# A minibinder on the strand edge of a MaoC-like dehydratase domain

The surface this binder covers has two parts: the edge of a β-strand, whose backbone is open to hydrogen bonding, and a neighboring patch of helices and loops rich in nonpolar side chains. It belongs to the N-terminal region of a bacterial MaoC-like dehydratase domain-containing protein. The 68-residue minibinder lays its first strand along the edge and its first helix across the patch.

Target sequence: MSLESDFEAIPIGFDLGEWEMILDEETINTYADRMQWKAREVIDKLHCAPPGTSIGLHPRMQFAKFTNLKSAIWAKSEHEFLKPFKMGTKLRIRGKIVDKFVKRGRFYKVAEFEALDENGEVLMRSRETGINVE

Starting binder: SITIIPEFNYDLKKDDDDDDDGEDGARRRLLIHEYAFNYAQQNVPDNSSETLVIDGVTVTVRKELNPN

Computed backbone of the complex, before any changes:
């Protein structure tokens, strides 16, 4: 199957599903250690995760749906943080393909994601543009 | 609210050599994305941008502070 054929098959509005992540202390501290997060007072005193603790799930959600992806390159992303990620929150992360286009012979897809708390409030949203490559 | 906007300038002609293709290349790019993102959150002043080179990839990261 050609790259062009795989790209053309992606419908606008394609549902990337909904994944969950619990912001427990172990998850937060593992992420903070891995990312060398300096603002430990936010974790220790305010009981909040570093903003973006969940962003690594976004490409995993896409690979789970697009199993034919051999390589993908993030060209640009925009991540808006609306409210704090409080420790103990069960995040619901959902996403969809909202656009695709061709530019200079390269195939781009645009995904949007939201992370919601248990009350359905949007804590973070993003718009991520990736290039599909051979 | 705060918006973090990384933009990645991969040398796609270099990628024709296929050293980073497949799942290993995707994991590397995810790590570069996460590092740039966390760097911007911690080190880039509000309403500013910086250009980084991470593992050979040039990334321009913008941090916007939205009022309210």
């Amino acid at each position: 199957m050609s790259l062009e054929s795989d790209f053309e098959a992606i419908p606008i509005g394609f549902d990337l599903g909904e994944w969950e992540m619990i912001l427990d202390e172990e998850t937060i501290n593992t992420y903070a250690d891995r990312m060398q997060w300096k603002a430990r007072e936010v974790i220790d005193k305010l009981h909040c995760a570093p903003p973006g603790t969940s962003i690594g799930l976004h490409p995993r959600m896409q690979f789970a749906k697009f199993t034919n992806l051999k390589s993908a390159i993030w060209a640009k992303s925009e991540h808006e943080f609306l409210k704090p990620f409080k420790m103990g929150t069960k995040l619901r992360i959902r996403g969809k393909i909202v656009d695709k286009f061709v530019k200079r012979g390269r195939f781009y897809k645009v995904a949007e994601f939201e992370a919601l708390d248990e009350n359905g409030e949007v804590l973070m949203r993003s718009r991520e543009t990736g290039i599909n490559v051979e | 609210s705060i918006t973090i906007i990384p933009e990645f300038n991969y040398d796609l002609k270099k990628d024709d050599d296929d050293d980073d293709d497949g799942e290993d290349g995707a994991r590397r790019r995810l790590l570069i994305h996460e590092y740039a993102f966390n760097y911007a959150q911690q080190n880039v002043p509000d309403n500013s941008s910086e250009t980084l080179v991470i593992d050979g990839v040039t990334v321009t990261v913008r941090k916007e502070l939205n009022p309210n």

All structures and outcomes here are computed, so they are plausible predictions that no measurement has confirmed. Each mutant is compared with the template, meaning the best design so far, and every edit is made in the binder.

## The helix and its flanks

The first mutant is F8Y/Q42Y. In the binder's strand, F8 rests against target W74 and A75 and pairs with the A75 backbone. In its helix, Q42 lies on target W37 and hydrogen-bonds to the backbone of target K38. The calculation disfavors the pair and finds no reliable placement for the binder. There are thus no new contacts to interpret, and neither tyrosine can be blamed alone.

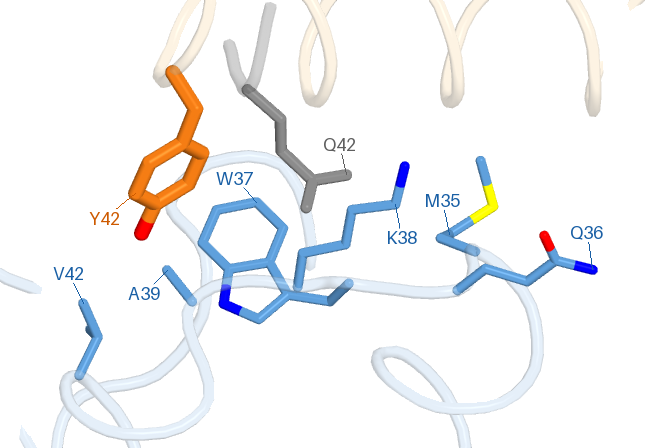
Q42Y near target W37, K38 and A39, with the old side chain gray, the new one orange and target residues blue. In every panel, a dashed line is a polar contact in that particular model; some don't hold up in repeat predictions, and the text doesn't count them.

D20G/E34Q alters a loop aspartate that has no stable partner and a helix glutamate that forms a salt bridge with target R34 while touching target M35 and I55. The calculation rates it level with the template. Binder G20 only grazes target E134, and Q34 retains just the contact with target M35. The salt bridge may contribute little, although the two edits could be offsetting each other.

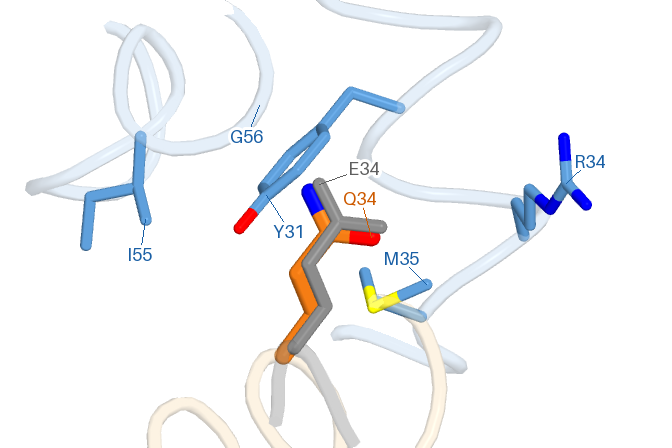
E34Q beside target R34, M35 and I55.

Q42H changes only the glutamine that meets target W37 and the K38 backbone. This mutant is disfavored. Histidine preserves both interactions and also leans on target K38, but binder N38 trades its hydrogen bond with target Y31 for one with the M35 backbone, and binder E34 leaves target I55. A rigid ring here may unsettle the neighboring turns of the helix.

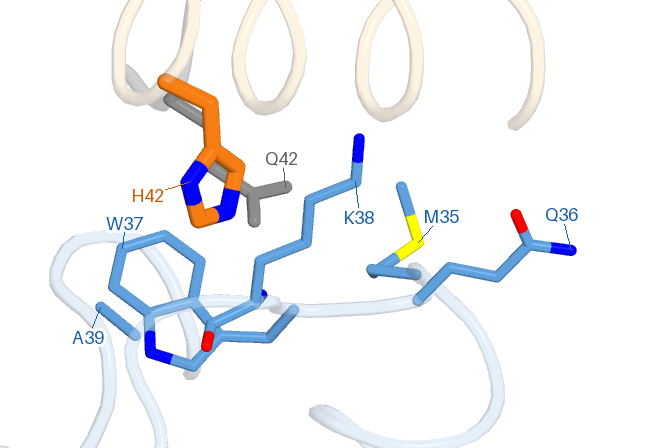
Q42H with target Q36, W37 and K38.

D21R reverses the charge of a binder loop residue that makes no lasting contact with the target. The calculation is indifferent. Arginine finds no regular partner either, which suggests that charge at this position matters little. The starting design remains the template.

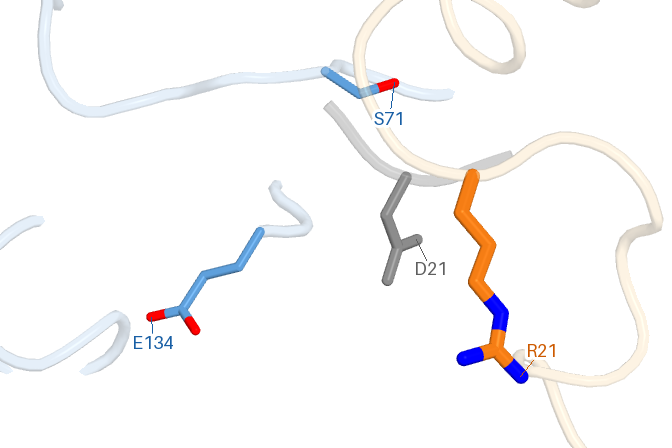
D21R with target S71 and E134.

E34Q now appears alone, removing the charge that pairs with target R34 from a side chain that also touches target M35 and I55. The result is again neutral. Glutamine holds on to M35 only, so the salt bridge appears dispensable. This is common for surface ion pairs, whose attraction is largely offset by the cost of shedding water.

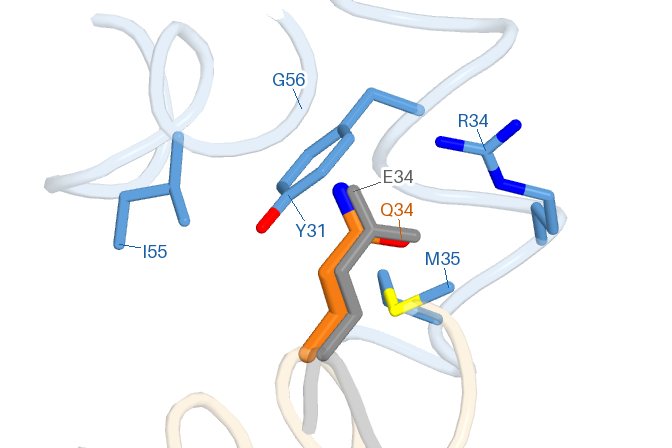
The single edit E34Q among target Y31, R34, M35 and I55.

In L12V/Q42L, the binder loop leucine that touches target I73 and R106 is shortened, and the glutamine beside target W37 and K38 loses its amide. The calculation disfavors the mutant and cannot settle on a bound arrangement. Valine has less reach and a leucine side chain cannot hydrogen-bond, but without dependable contacts the cause stays open.

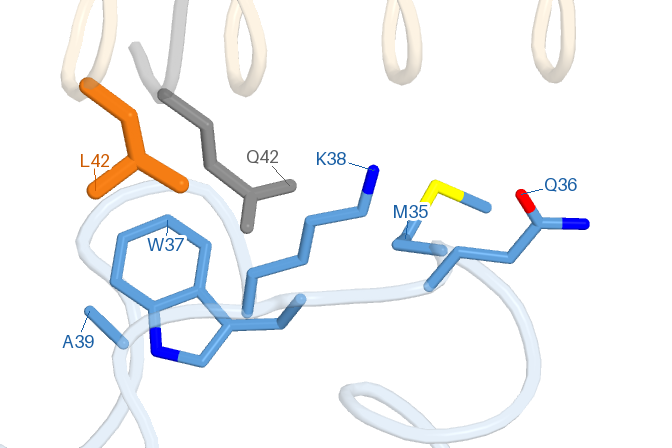
Q42L alongside target W37, K38 and A39.

## The paired strands and the surface around target F63

P6L replaces a proline in the binder's first strand that sits against target S77 and shares a backbone hydrogen bond with it. The calculation strongly favors this mutant, which becomes the template. Leucine keeps the backbone bond, binder E7 gains a salt bridge with target K76, and binder Q41 shifts its packing from target P51 to F81. Leucine adds no packing of its own, so the likely benefit lies in the backbone: proline lacks an amide hydrogen and restricts the chain, and removing it may allow a more regular strand.

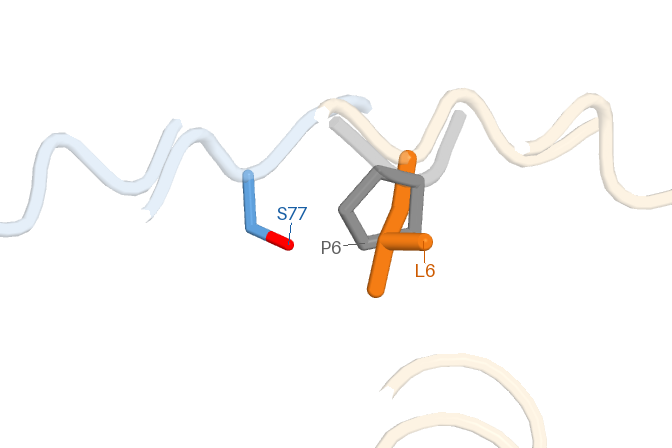
P6L opposite target S77.

A26Q lengthens a binder helix residue that touches target F63 in the starting design but has no consistent contact in the present template. The edit is favored and is carried forward with P6L. Glutamine reaches target F63 and S71 and hydrogen-bonds to the backbone of target A72. It probably fills a gap that alanine is too short to span.

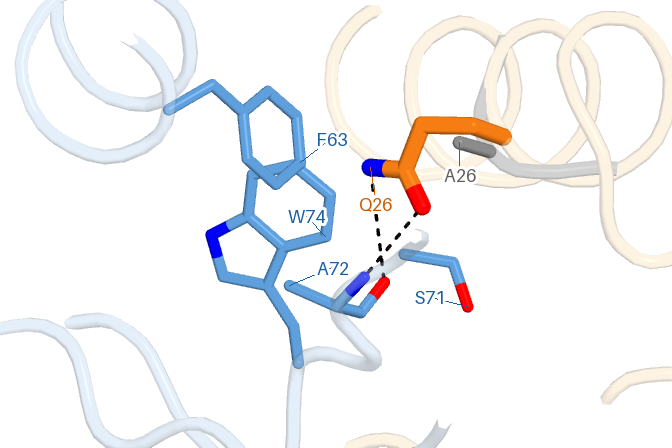
A26Q among target F63, S71, A72 and W74.

D16I puts a nonpolar side chain in place of a binder loop aspartate with no settled partner. The calculation shows no preference, and the template stands. Isoleucine does meet target I73 and V133, and binder D17 forms a salt bridge with target R106, while binder F37 loses target M124. The cost of ordering a flexible, acidic loop may cancel what the added contacts offer.

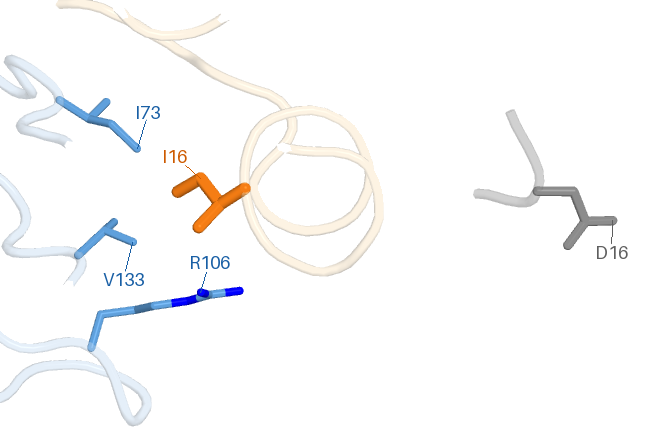
D16I near target I73, R106 and V133, with the old binder superimposed on the new pose.

## The nonpolar patch and the polar rim

F37Y adds a hydroxyl to the binder ring that nestles among target G52, I55, H79, F81 and M124. It is disfavored by the calculation. Tyrosine hydrogen-bonds to the backbone of target P51 but no longer touches F81 or M124, and binder Q41 loses both its own bond to P51 and its contact with F81. The hydroxyl seems to take over an existing hydrogen bond at the expense of nonpolar packing.

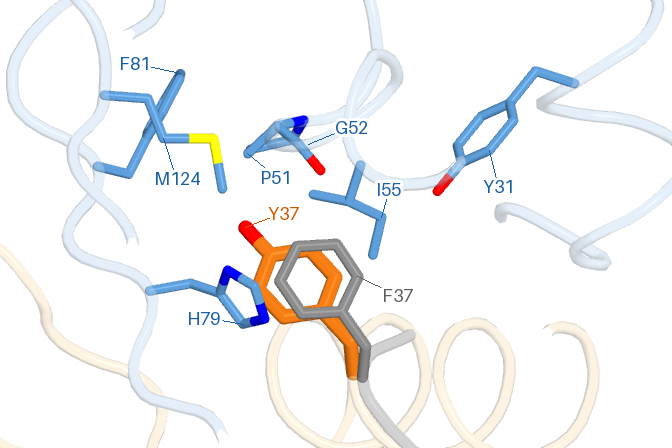
F37Y surrounded by target P51, I55, H79, F81 and M124.

E7V removes the binder strand glutamate that lies along target K76 and pairs with its charge. The outcome is essentially unchanged. Valine still contacts K76, and binder E34 regains target I55. Either this salt bridge is worth little, or valine's preference for strands makes up for its loss.

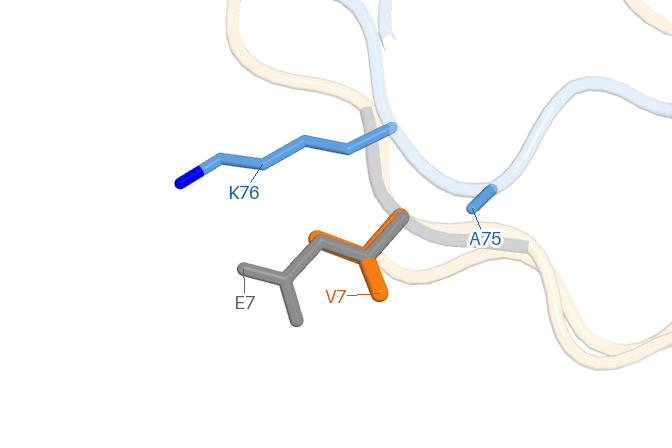
E7V next to target A75 and K76.

N38R exchanges a compact binder amide, which hydrogen-bonds to target Y31 and touches target M35, for a long cation. The calculation disfavors the exchange. Arginine lies against target M35 and Q36 without bonding to Y31, while binder F37 loses target M124 and binder Q41 loses target F81. The larger side chain probably fits poorly and loosens the packing nearby.

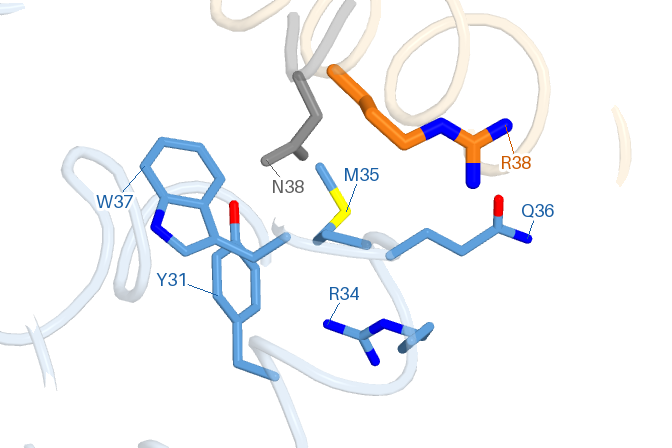
N38R with target Y31, M35, Q36 and W37.

Q42E introduces a charge, with little change of shape, where the binder meets target W37 and the K38 backbone. This mutant ties with the template and is not kept. Glutamate rests on target W37 and K38 and accepts hydrogen bonds from the K38 and A39 backbones, amid mixed gains and losses elsewhere. Together with the histidine result, this suggests that the site suits a slender, flexible acceptor.

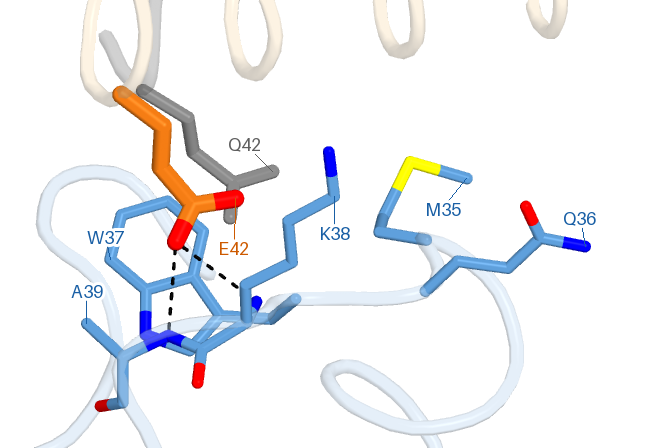
Q42E beside target W37, K38 and A39.

Q26F substitutes an aromatic ring for the binder glutamine that contacts target F63, S71 and the A72 backbone. The calculation neither favors nor disfavors it, so glutamine stays. Phenylalanine gives up the hydrogen bond and settles against target P59 and F63. Since two such different side chains do equally well, reaching this surface likely matters more than polarity.

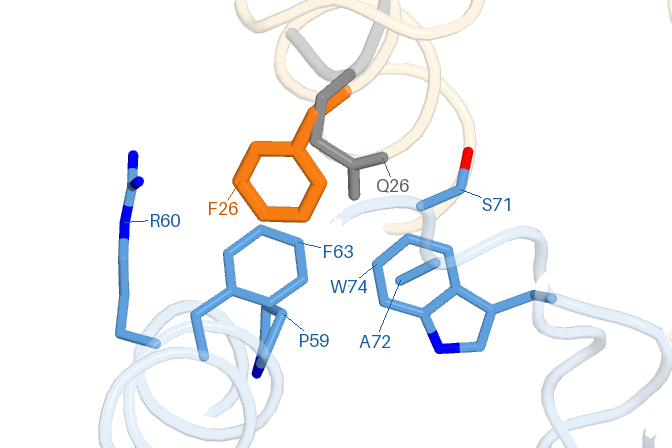
Q26F near target P59, F63, S71 and A72.

F37L/Q41E edits successive turns of the binder helix. F37 contacts target G52, I55, H79, F81 and M124, while Q41 touches target W37 and F81 and bonds to the P51 backbone. The calculation favors the pair, and both edits enter the template. Leucine retains target I55, H79 and F81, glutamate lies on target W37 and P51, and binder R29 gains target W74. A smaller nonpolar residue may let the helix seat better, but the contributions of the two edits cannot be separated.

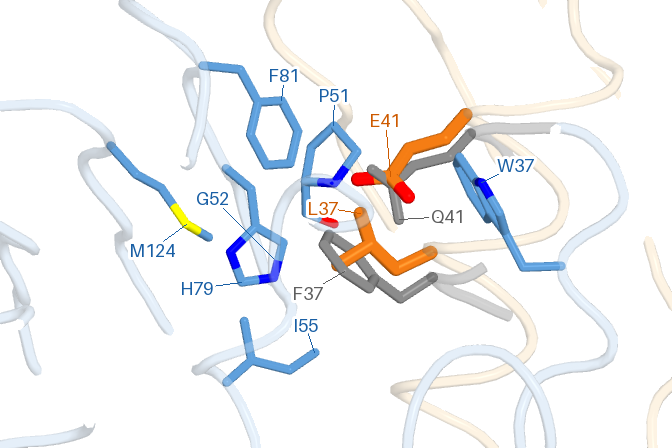
F37L/Q41E among target W37, P51, I55, H79 and F81.

## The strand tip and the middle of the helix

I2V trims a binder residue whose backbone hydrogen-bonds to that of target F81. The calculation registers no real difference, and isoleucine is retained. Valine makes the same bond, as expected when one β-branched residue replaces another at a main-chain contact.

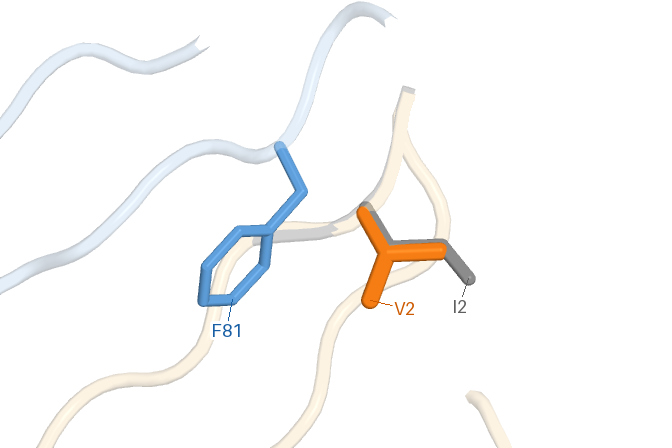
I2V opposite target F81.

H33S/N66Y changes two separate sites. Binder H33 fits against target I55, W74 and S77 and hydrogen-bonds to W74, S77 and H79; binder N66, in the third strand, bonds to target E80. The mutant is disfavored. Serine merely brushes I55 and S77, and tyrosine makes no persistent contact. Loss of the histidine network is a plausible cause, although the lost bond to E80 may share responsibility.

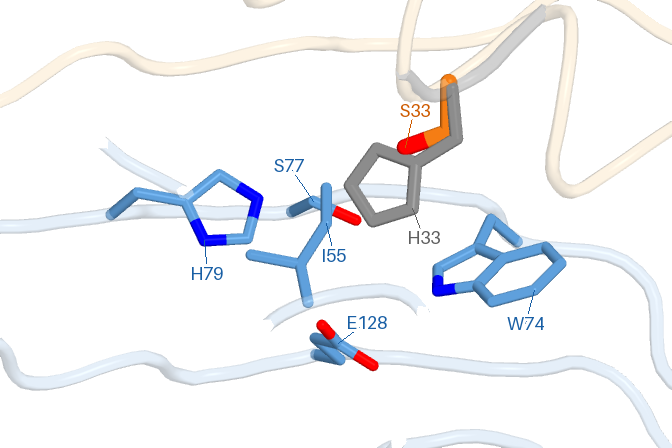
H33S with target I55, W74, S77 and H79.

L30F/L31P replaces adjacent leucines in the binder helix. L30 sits on target G56 and W74, whereas L31 only skims target R34 and M35. The calculation strongly disfavors this combination. Neither new residue holds a contact with the target, and binder L12 comes away from target I73 and R106. Proline probably disrupts the helix by breaking its backbone hydrogen bonding, but a poor fit of the bulkier phenylalanine cannot be excluded.

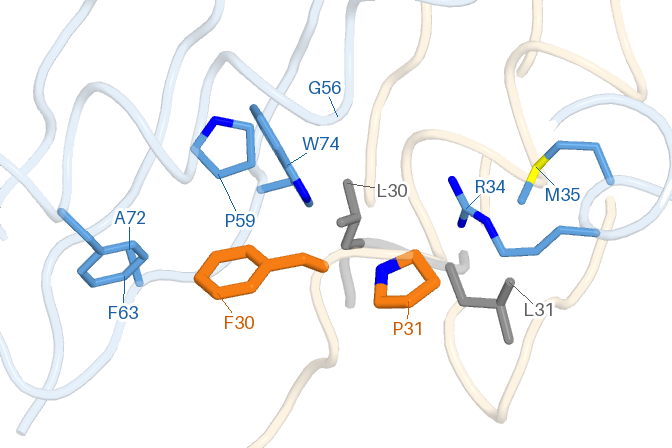
L30F/L31P near target R34, M35, G56 and W74.

N38V removes the binder amide that bonds to target Y31 and now touches target Y31, M35 and W37. It comes out even with the template and is not adopted. Valine preserves that packing without the hydrogen bond, and binder Q42 adds contacts with target K38 and the A39 backbone. Set beside the arginine result, this implies that compact size counts for more here than the bond to Y31.

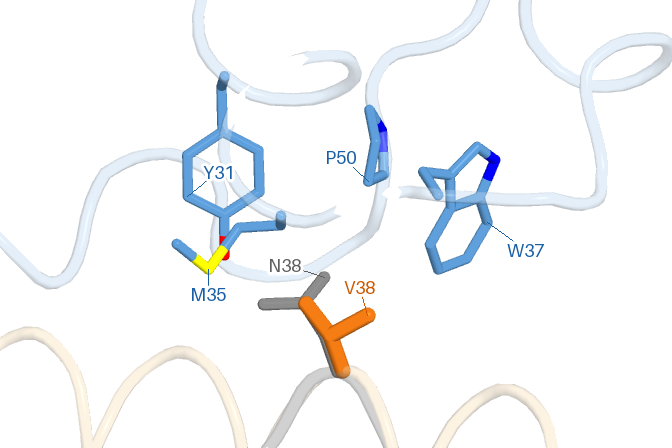
N38V among target Y31, M35 and W37.

## What the surface asks of a binder

The best design overall carries P6L/A26Q/F37L/Q41E. The calculation strongly favors it over the starting binder and predicts its interface with confidence.

Final binder: SITIILEFNYDLKKDDDDDDDGEDGQRRRLLIHEYALNYAEQNVPDNSSETLVIDGVTVTVRKELNPN

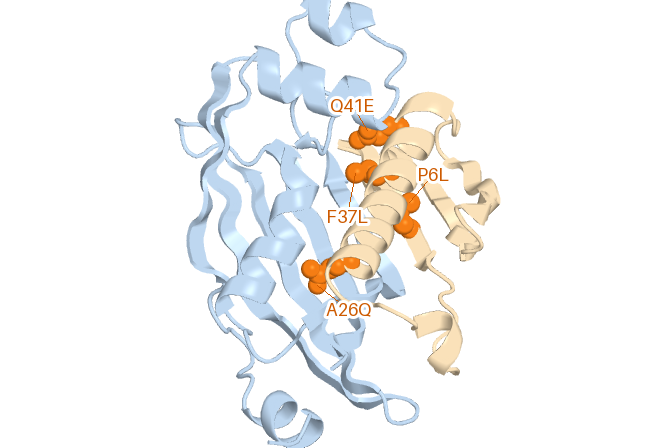
The whole final complex, with the target pale blue, the binder pale orange and the side chains changed by P6L/A26Q/F37L/Q41E as orange spheres.

The predictions favor a binder strand whose positions 2, 4, 6 and 8 pair with the backbone of target F81, H79, S77 and A75. Leucine in place of proline at position 6 gives the largest gain.

Along the binder helix, they favor a side chain at 26 long enough to reach target F63, either glutamine or phenylalanine. Position 37 is best kept nonpolar against target I55, H79 and F81, with leucine preferred when accompanied by glutamate at 41. Position 38 suits a compact residue such as asparagine or valine, and 42 suits glutamine or glutamate, which can reach the backbone of target K38. Binder L30 and H33, both on target W74, appear worth keeping, though the evidence comes from double mutants.

The predictions weigh against proline in the paired strand and probably within the helix, and against tyrosine at 37, arginine at 38 and histidine at 42. They show little preference for the salt bridges at binder positions 7 and 34, or for extra contacts from the acidic loop. What they favor most appears to be a regular strand beside an intact helix whose side chains match the space available.